Designing a minibinder for a Ryr domain protein

The target is the ryanodine receptor Ryr domain-containing protein from Ectothiorhodospira shaposhnikovii.

Target sequence: MLDILGIARVAHETNRAYCRSLGDASQPSWRDTPGWQVDSAAKGVLAIRDGSVTKPEQSHENWLKEKEETGWKYGPEKDPDKKLHPCMVPFSKLPKEQQMKDHLFFAVVTTLLQKV

Starting binder: NPIKPILKAMLAILLSYIGINYYDDGFDEKSEILAKKYEKLIEDADDDDADDLYKKMLDEILKTFGVKDVEKVKKRMNKIYKTFLKHFLSLSQ

In silico complex, binder last:
């Protein structure tokens, strides 16, 4: 039986493999994933379970709101020191490859939340 | 080429899913062997091979790890796979 963290693990590894297929090997394995990122993935699963996220776009909107509340702004390249992130745009303006990550997350999580 | 990210994602989903339910000292070795095998097959495949390769990958992994309730797992994985294919086709328009 999968718990919330088990579902978050599968969603993380899905995203990692997808990113690697596009040439981005920057994501750590779940075993090496820092606590803040584990927490972020778990919050994403809970939001879908609890019904506050019913569409993939809303996961991005929640991430965007959290970034804005912690001082991040749009920048063409990721810069944690300056709190700049290239994905701080509306979902419809994300590159299609980035939109796909939210679709993958939603599909994995909704399917695995279904009871045994 | 355009289908490869989806098949690689499905491989990761399946191994991660059964890895949560099946731990032993040999799990990482078996999963690494199967991952290397299917990563090569995926890289060599064309779009016409995708469904057959997905089915072979699913069947072999479920058999290798002795997964219980195979039909339930197949139903879940097939739903995810069909959803991924739908989104991929939308992107490739």
């Amino acid at each position: 039986m999968l718990d919330i963290l088990g579902i978050a693990r599968v969603a993380h590894e899905t995203n990692r493999a997808y990113c690697r297929s596009l040439g981005d090997a920057s994501q750590p394995s779940w075993r090496d994933t820092p606590g803040w990122q584990v927490d972020s993935a778990a919050k994403g699963v809970l939001a879908i379970r609890d019904g506050s996220v019913t569409k993939p776009e809303q996961s991005h909107e929640n991430w965007l709101k959290e970034k804005e509340e912690t001082g991040w702004k749009y920048g063409p390249e990721k810069d944690p020191d300056k709190k700049l992130h290239p994905c701080m745009v509306p979902f419809s303006k994300l590159p299609k490859e980035q939109q796909m990550k939210d679709h993958l997350f939603f599909a994995v999580v909704t399917t695995l939340l279904q009871k045994v | 080429n355009p289908i490869k990210p989806i098949l690689k994602a499905m491989l990761a989903i399946l191994l991660s899913y059964i890895g949560i339910n099946y731990y032993d000292d040999g799990f990482d070795e078996k999963s690494e062997i199967l991952a290397k095998k299917y990563e090569k097959l995926i890289e060599d495949a064309d779009d016409d091979d995708a469904d057959d390769l997905y089915k072979k990958m699913l069947d072999e992994i479920l058999k290798t790890f002795g997964v219980k309730d195979v039909e339930k797992v197949k139903k879940r994985m097939n739903k995810i796979y069909k959803t991924f294919l739908k989104h991929f086709l939308s992107l490739s328009q």

All structures and binding effects here are computed rather than measured, so they may be mistaken.

Q: Do I to Q at position 13 and K to S at position 79 enhance predicted affinity over the starting binder, our initial baseline?

A: No, predicted affinity is greatly diminished. In binder helix 1, I13 packs against target V10, T14 and V108, while Q13 keeps only V10. In helix 4, K79 and S79 both just graze the target, and binder R76 loses its hold on target L112. A polar amide may suit this largely nonpolar patch poorly, though the mutations are not separated here.

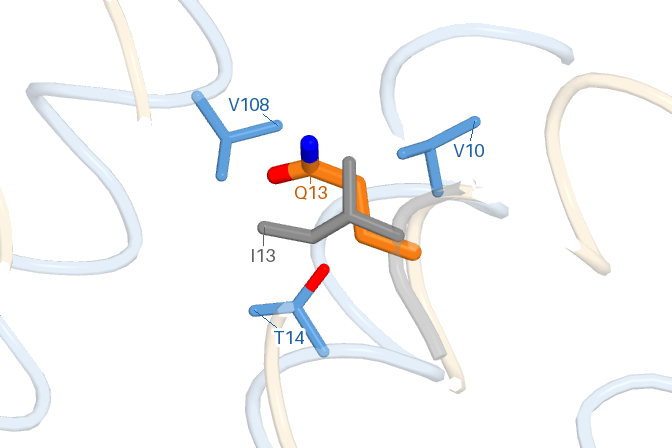
I to Q at position 13 beside target V10, T14 and V108, with the old side chain gray, the new one orange and target residues blue. Only one of the repeated predictions is pictured each time, with dashes for its possible hydrogen bonds; only those that persist from model to model count as bonds in the text.

Q: Is Y to I at position 23 likely to improve, impair or maintain binding?

A: It likely impairs binding severely. Neither side chain at this binder loop position makes steady contact with the target, yet the pose shifts. The contacts do not explain the loss.

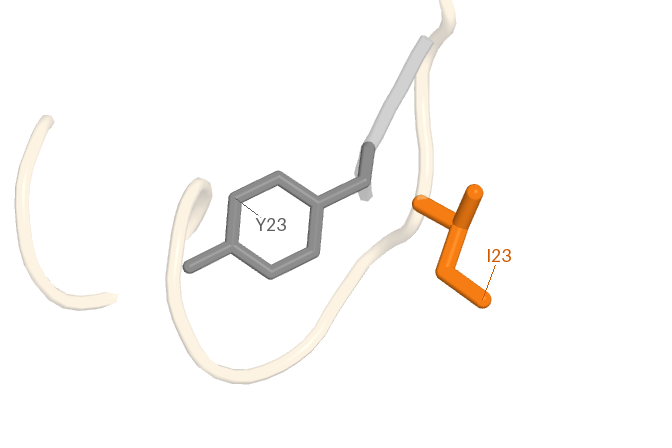
Y to I at position 23, with the old binder laid onto the new pose and no target residue near enough to draw.

Q: What does L to I at position 91 do to predicted affinity?

A: It raises predicted affinity, and this candidate becomes the baseline. Both side chains rest on target K96 and M100 from binder helix 4. Isoleucine branches closer to the backbone and may fit better, but the unchanged partners leave the reason open.

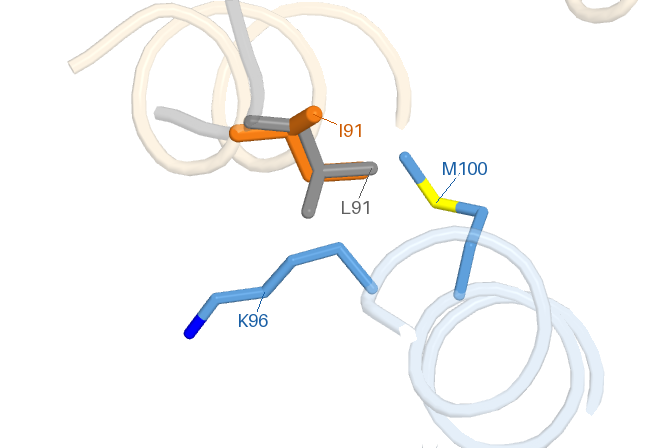
L to I at position 91, with target K96 and M100.

Q: How does modelled binding shift, if at all, with K to I at position 8, K to E at position 72 and F to V at position 84?

A: Modelled binding shifts upward, and all three mutations join the baseline. Binder I8 adds target A17 to the S21 contact that K8 made, while E72, like K72, lies against target V116. In helix 4, the smaller V84 keeps target L104 but gives up T14, A107 and V108.

Binder I6 and A9 now reach target M100 and L104 respectively, although binder P5 leaves target S21 and H87 leaves M100. Removing the ring may let helix 1 settle closer, but no single mutation can take the credit.

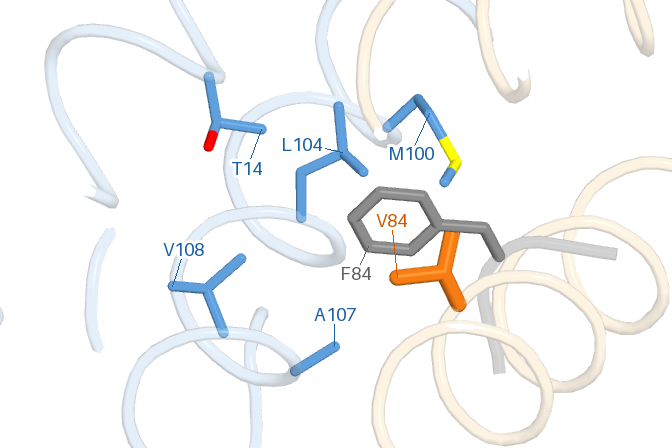
F to V at position 84, with target T14, M100, L104, A107 and V108.

Q: Does P to A at position 5 enhance predicted affinity over the baseline?

A: No, predicted affinity is sharply diminished. Early in binder helix 1, P5 packs against target Y18 and L22, whereas alanine reaches only Y18. Binder R76 and H87 also lose contacts. Proline's compact, rigid ring may both fill this spot and shape the start of the helix.

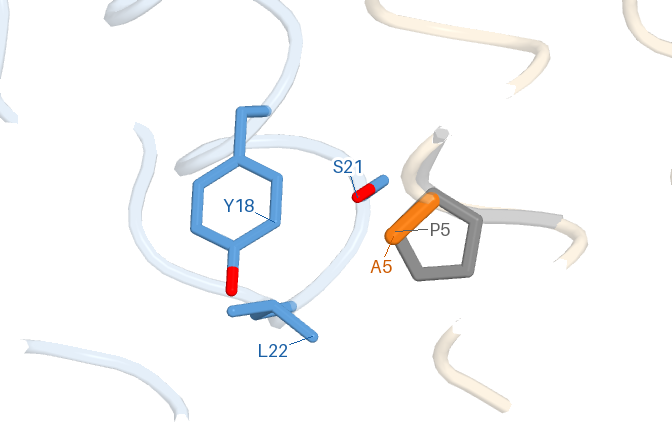
P to A at position 5, with target Y18, S21 and L22.

Q: Would you expect A to P at position 9, T to W at position 83 and V to F at position 84 to improve, impair or maintain binding?

A: They likely impair it badly. Binder A9 packs on target L104, which P9 only brushes. The larger W83 and F84 gain no partners, keeping target A107 and L104 respectively, while binder P5, I6 and I20 each lose a contact. Proline may distort helix 1, or the two rings may crowd the interface.

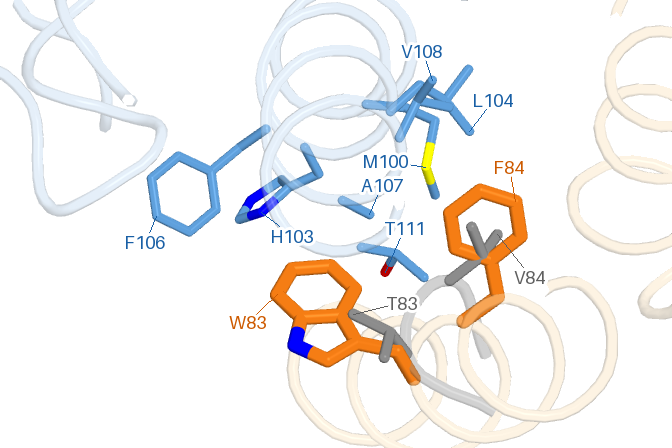
T to W at position 83 and V to F at position 84, with target residues including L104 and A107.

Q: What do I to F at position 8 and M to E at position 77 do to predicted affinity?

A: They lower it steeply in the model. Binder F8 keeps target S21 but loses A17. In helix 4, M77 lightly touches target L112, while E77 has no steady partner. Binder R76 also loses its hydrogen bond to the target Q114 backbone. Either the bulky ring or the new charge could be responsible.

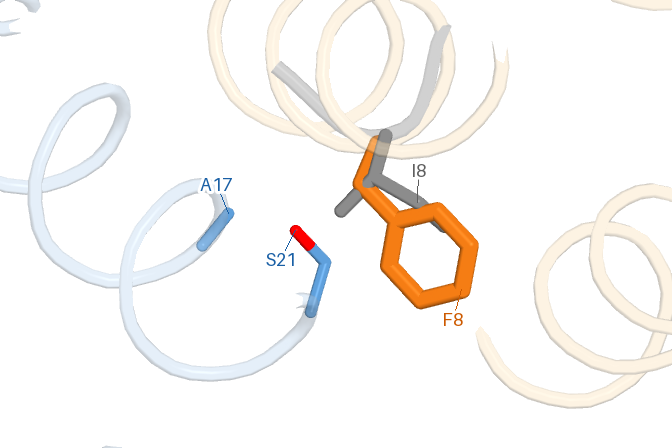
I to F at position 8, with target A17 and S21.

Q: How does predicted binding shift with S to A at position 16 and F to M at position 88?

A: Predicted binding stays about level, and the baseline is kept. In binder helix 1, A16 packs on target V10 and E13 just as serine does, suggesting that the hydroxyl is dispensable. In helix 4, M88 only skims target M100, where F88 packs against it. Small opposing effects could be cancelling.

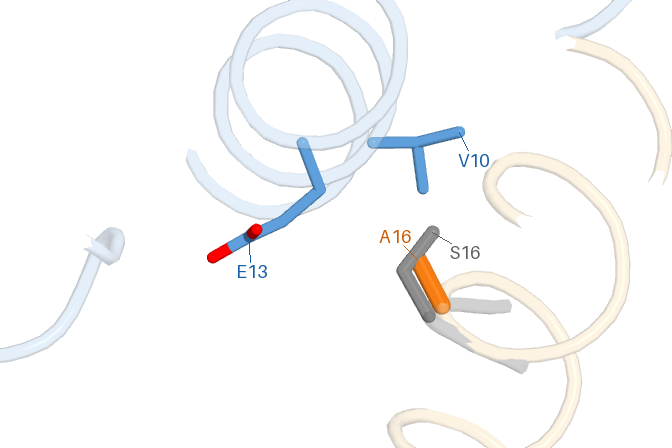
S to A at position 16, with target V10 and E13.

Q: Do A to R at position 12, I to V at position 80 and I to N at position 91 enhance predicted affinity?

A: No, it is predicted to be far weaker, with a different pose. Binder A12 sits just off target E13, T14 and A17, whereas R12 hydrogen bonds to T110 and T111. Binder position 80 moves from target T111 and L112 to Y18, and position 91 leaves the M100 region for target L2 and R9, hydrogen bonding to R9. The new bonds apparently cannot replace the original packing.

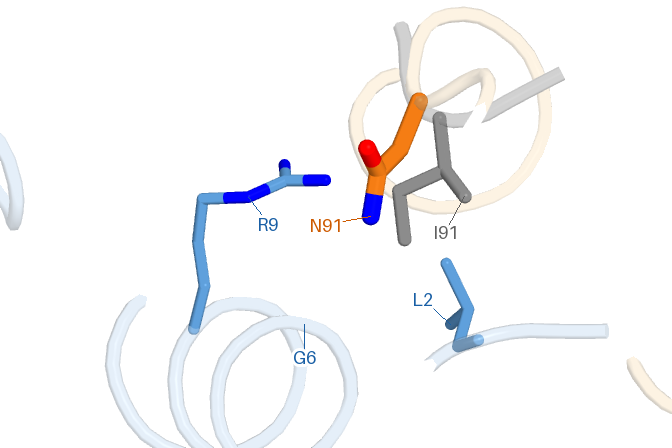
I to N at position 91, with target L2, G6 and R9 and the old binder laid onto the new pose.

Q: Is E to N at position 72 likely to improve, impair or maintain binding?

A: It likely maintains binding, and the baseline keeps E72. Lysine, glutamate and asparagine at this helix 4 position all touch V116, the target's terminal residue, so this contact seems to need no particular charge.

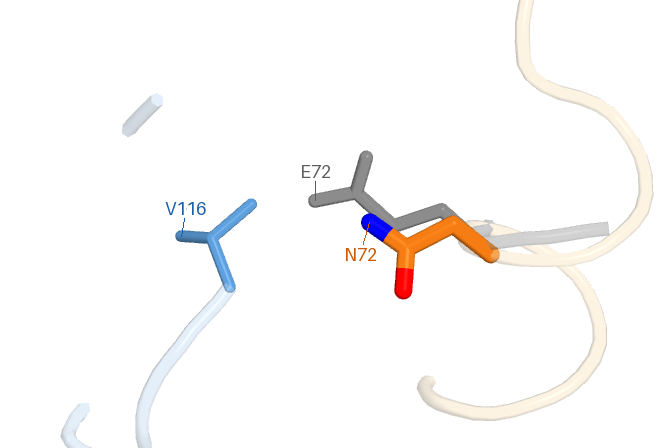
E to N at position 72, with target V116.

Q: What do P to L at position 2 and T to V at position 83 do to predicted affinity?

A: They raise predicted affinity, and both enter the baseline. In the binder's opening loop, P2 has no steady partner, but L2 reaches target E97 and M100. Binder V83 keeps threonine's contact with target A107 while exchanging a hydroxyl for a methyl group. Either change could help by burying more nonpolar surface.

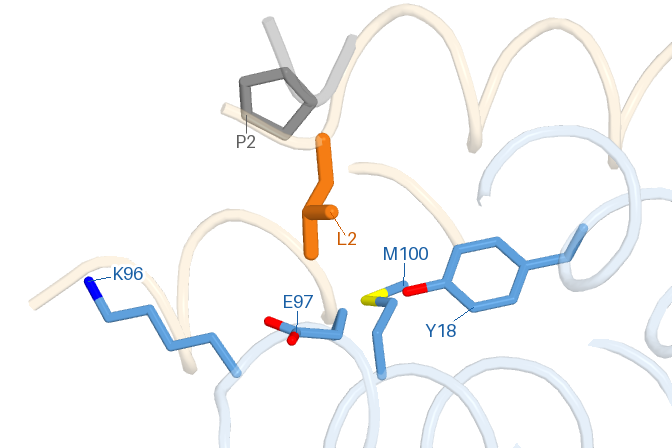
P to L at position 2, with target Y18, K96, E97 and M100.

Q: How does modelled binding shift with A to I at position 12?

A: Modelled binding shifts far downward. Binder A12 only grazes target E13, T14 and A17, and with isoleucine no reliable pose emerges. Together with the earlier arginine candidate, this suggests that helix 1 has little room here.

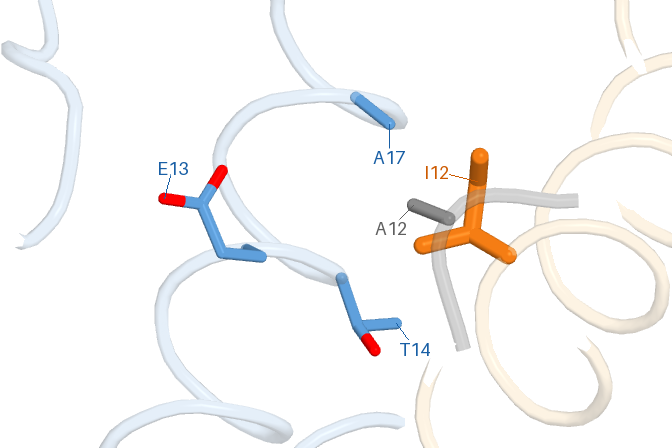
A to I at position 12, with target E13, T14 and A17.

Q: Do I to L at position 8, N to D at position 21 and R to F at position 76 enhance predicted affinity?

A: No, predicted affinity is much diminished. Binder R76 hydrogen bonds to the backbone of target L112 and Q114, whereas F76 can only pack, against T111 and L112. Binder L8 loses target A17, as F8 did. In helix 1, position 21 trades a faint touch on target L2 for one on R31. The lost hydrogen bonds are a plausible cause, though not an isolated one.

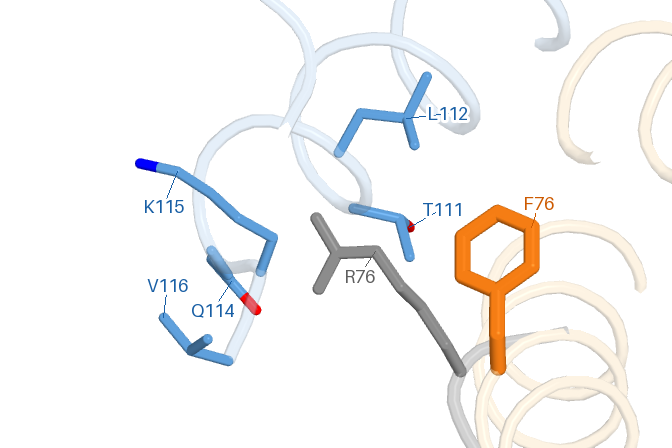
R to F at position 76, with target T111, L112, Q114, K115 and V116.

Q: Are P to W at position 5, R to I at position 76 and H to Q at position 87 likely to improve, impair or maintain binding?

A: They likely impair it heavily. Binder W5 retains target Y18 and L22 and adds E97, but I76 loses arginine's backbone bonds and hardly meets the target. Binder Q87 preserves histidine's hydrogen bond to target H103 while losing P56, F106 and A107. The thinner packing along helix 4 may outweigh anything tryptophan adds.

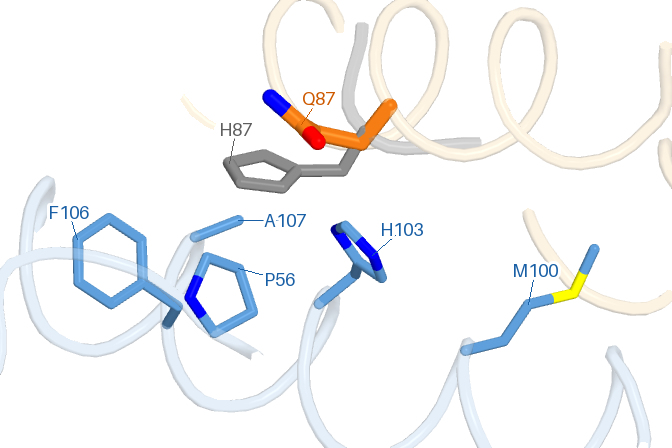
H to Q at position 87, with target P56, M100, H103, F106 and A107.

Q: What does I to Q at position 13, on its own, do to the baseline's predicted affinity?

A: It lowers predicted affinity. Binder Q13 keeps target V10 and T14 but loses V108, and new contacts from binder A9 and I80 do not compensate. This isolated change supports the inference that the patch prefers a hydrophobic side chain.

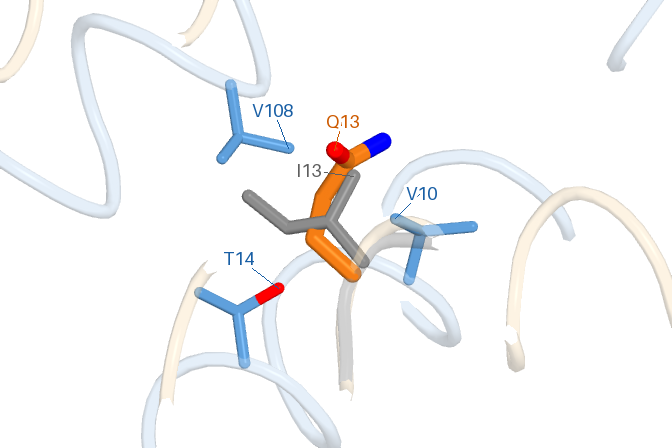
I to Q at position 13, with target V10, T14 and V108.

Q: How does predicted binding shift with I to Q at position 91?

A: Predicted binding shifts strongly downward. Binder I91 packs on target K96, M100 and H103. Glutamine keeps K96 and hydrogen bonds to Q99 and H103, but leaves M100, as does binder I6. Nonpolar cover for M100 seems to be worth more than these polar bonds.

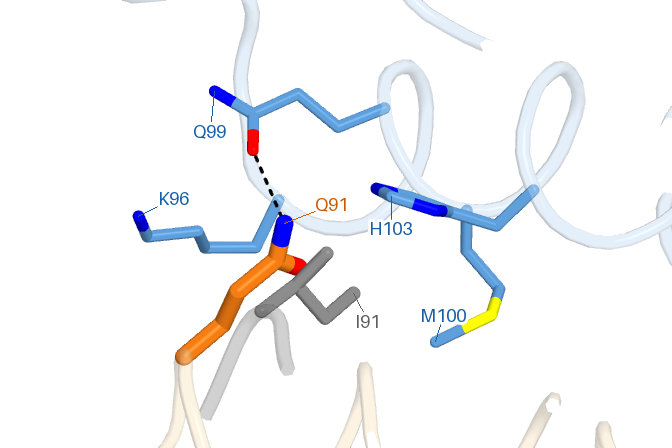
I to Q at position 91, with target K96, Q99, M100 and H103.

Q: Do L to A at position 2 and I to H at position 13 enhance predicted affinity?

A: No, predicted affinity is greatly diminished. Binder A2 loses leucine's contacts with target E97 and M100. Binder H13 keeps all of isoleucine's partners, adds target L112 and hydrogen bonds to T14. Burying a polar ring may be costly despite the extra contacts, though the shortened side chain at position 2 could also explain the loss.

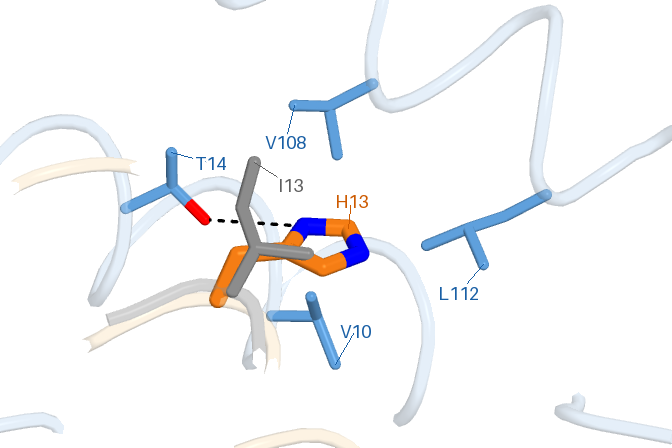
I to H at position 13, with target V10, T14, V108 and L112.

The best design overall is the baseline carrying L2, I8, E72, V83, V84 and I91. It is predicted to bind far better than the starting binder, with a confidently modelled interface.

Final sequence: NLIKPILIAMLAILLSYIGINYYDDGFDEKSEILAKKYEKLIEDADDDDADDLYKKMLDEILKTFGVKDVEEVKKRMNKIYKVVLKHFLSISQ

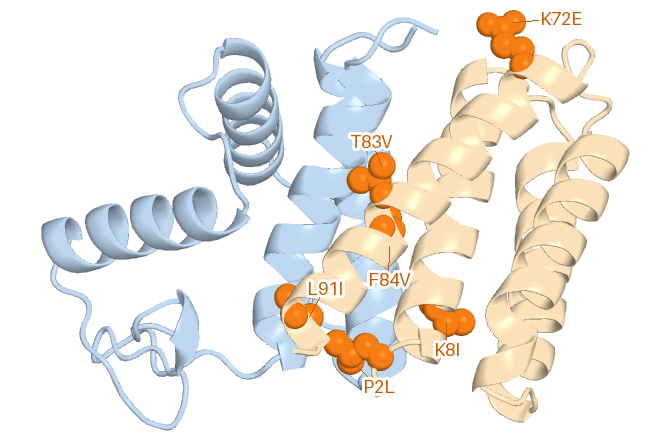
The final complex, with the target pale blue, the binder pale orange and side chains that differ from the start as orange spheres.

The predictions favor a mostly hydrophobic face built from binder helices 1 and 4. Single mutations give the clearest guidance: proline at position 5 against target Y18 and L22, a small alanine at 12, isoleucine at 13 against V10, T14 and V108, and isoleucine at 91 against K96 and M100. Binder Y23 also appears worth keeping, despite having no steady target contact.

Less certainly, combined mutations favor binder L2 near target M100, I8 against A17, and valines at 83 and 84 against A107 and L104. They also support keeping binder R76 for its bonds to the target backbone and H87 for its packing around target H103. Binder position 72 seems tolerant, as may 16 and 88. The predictions argue against bulk at position 12, polar replacements at 13 and 91, and trading close nonpolar packing for extra hydrogen bonds.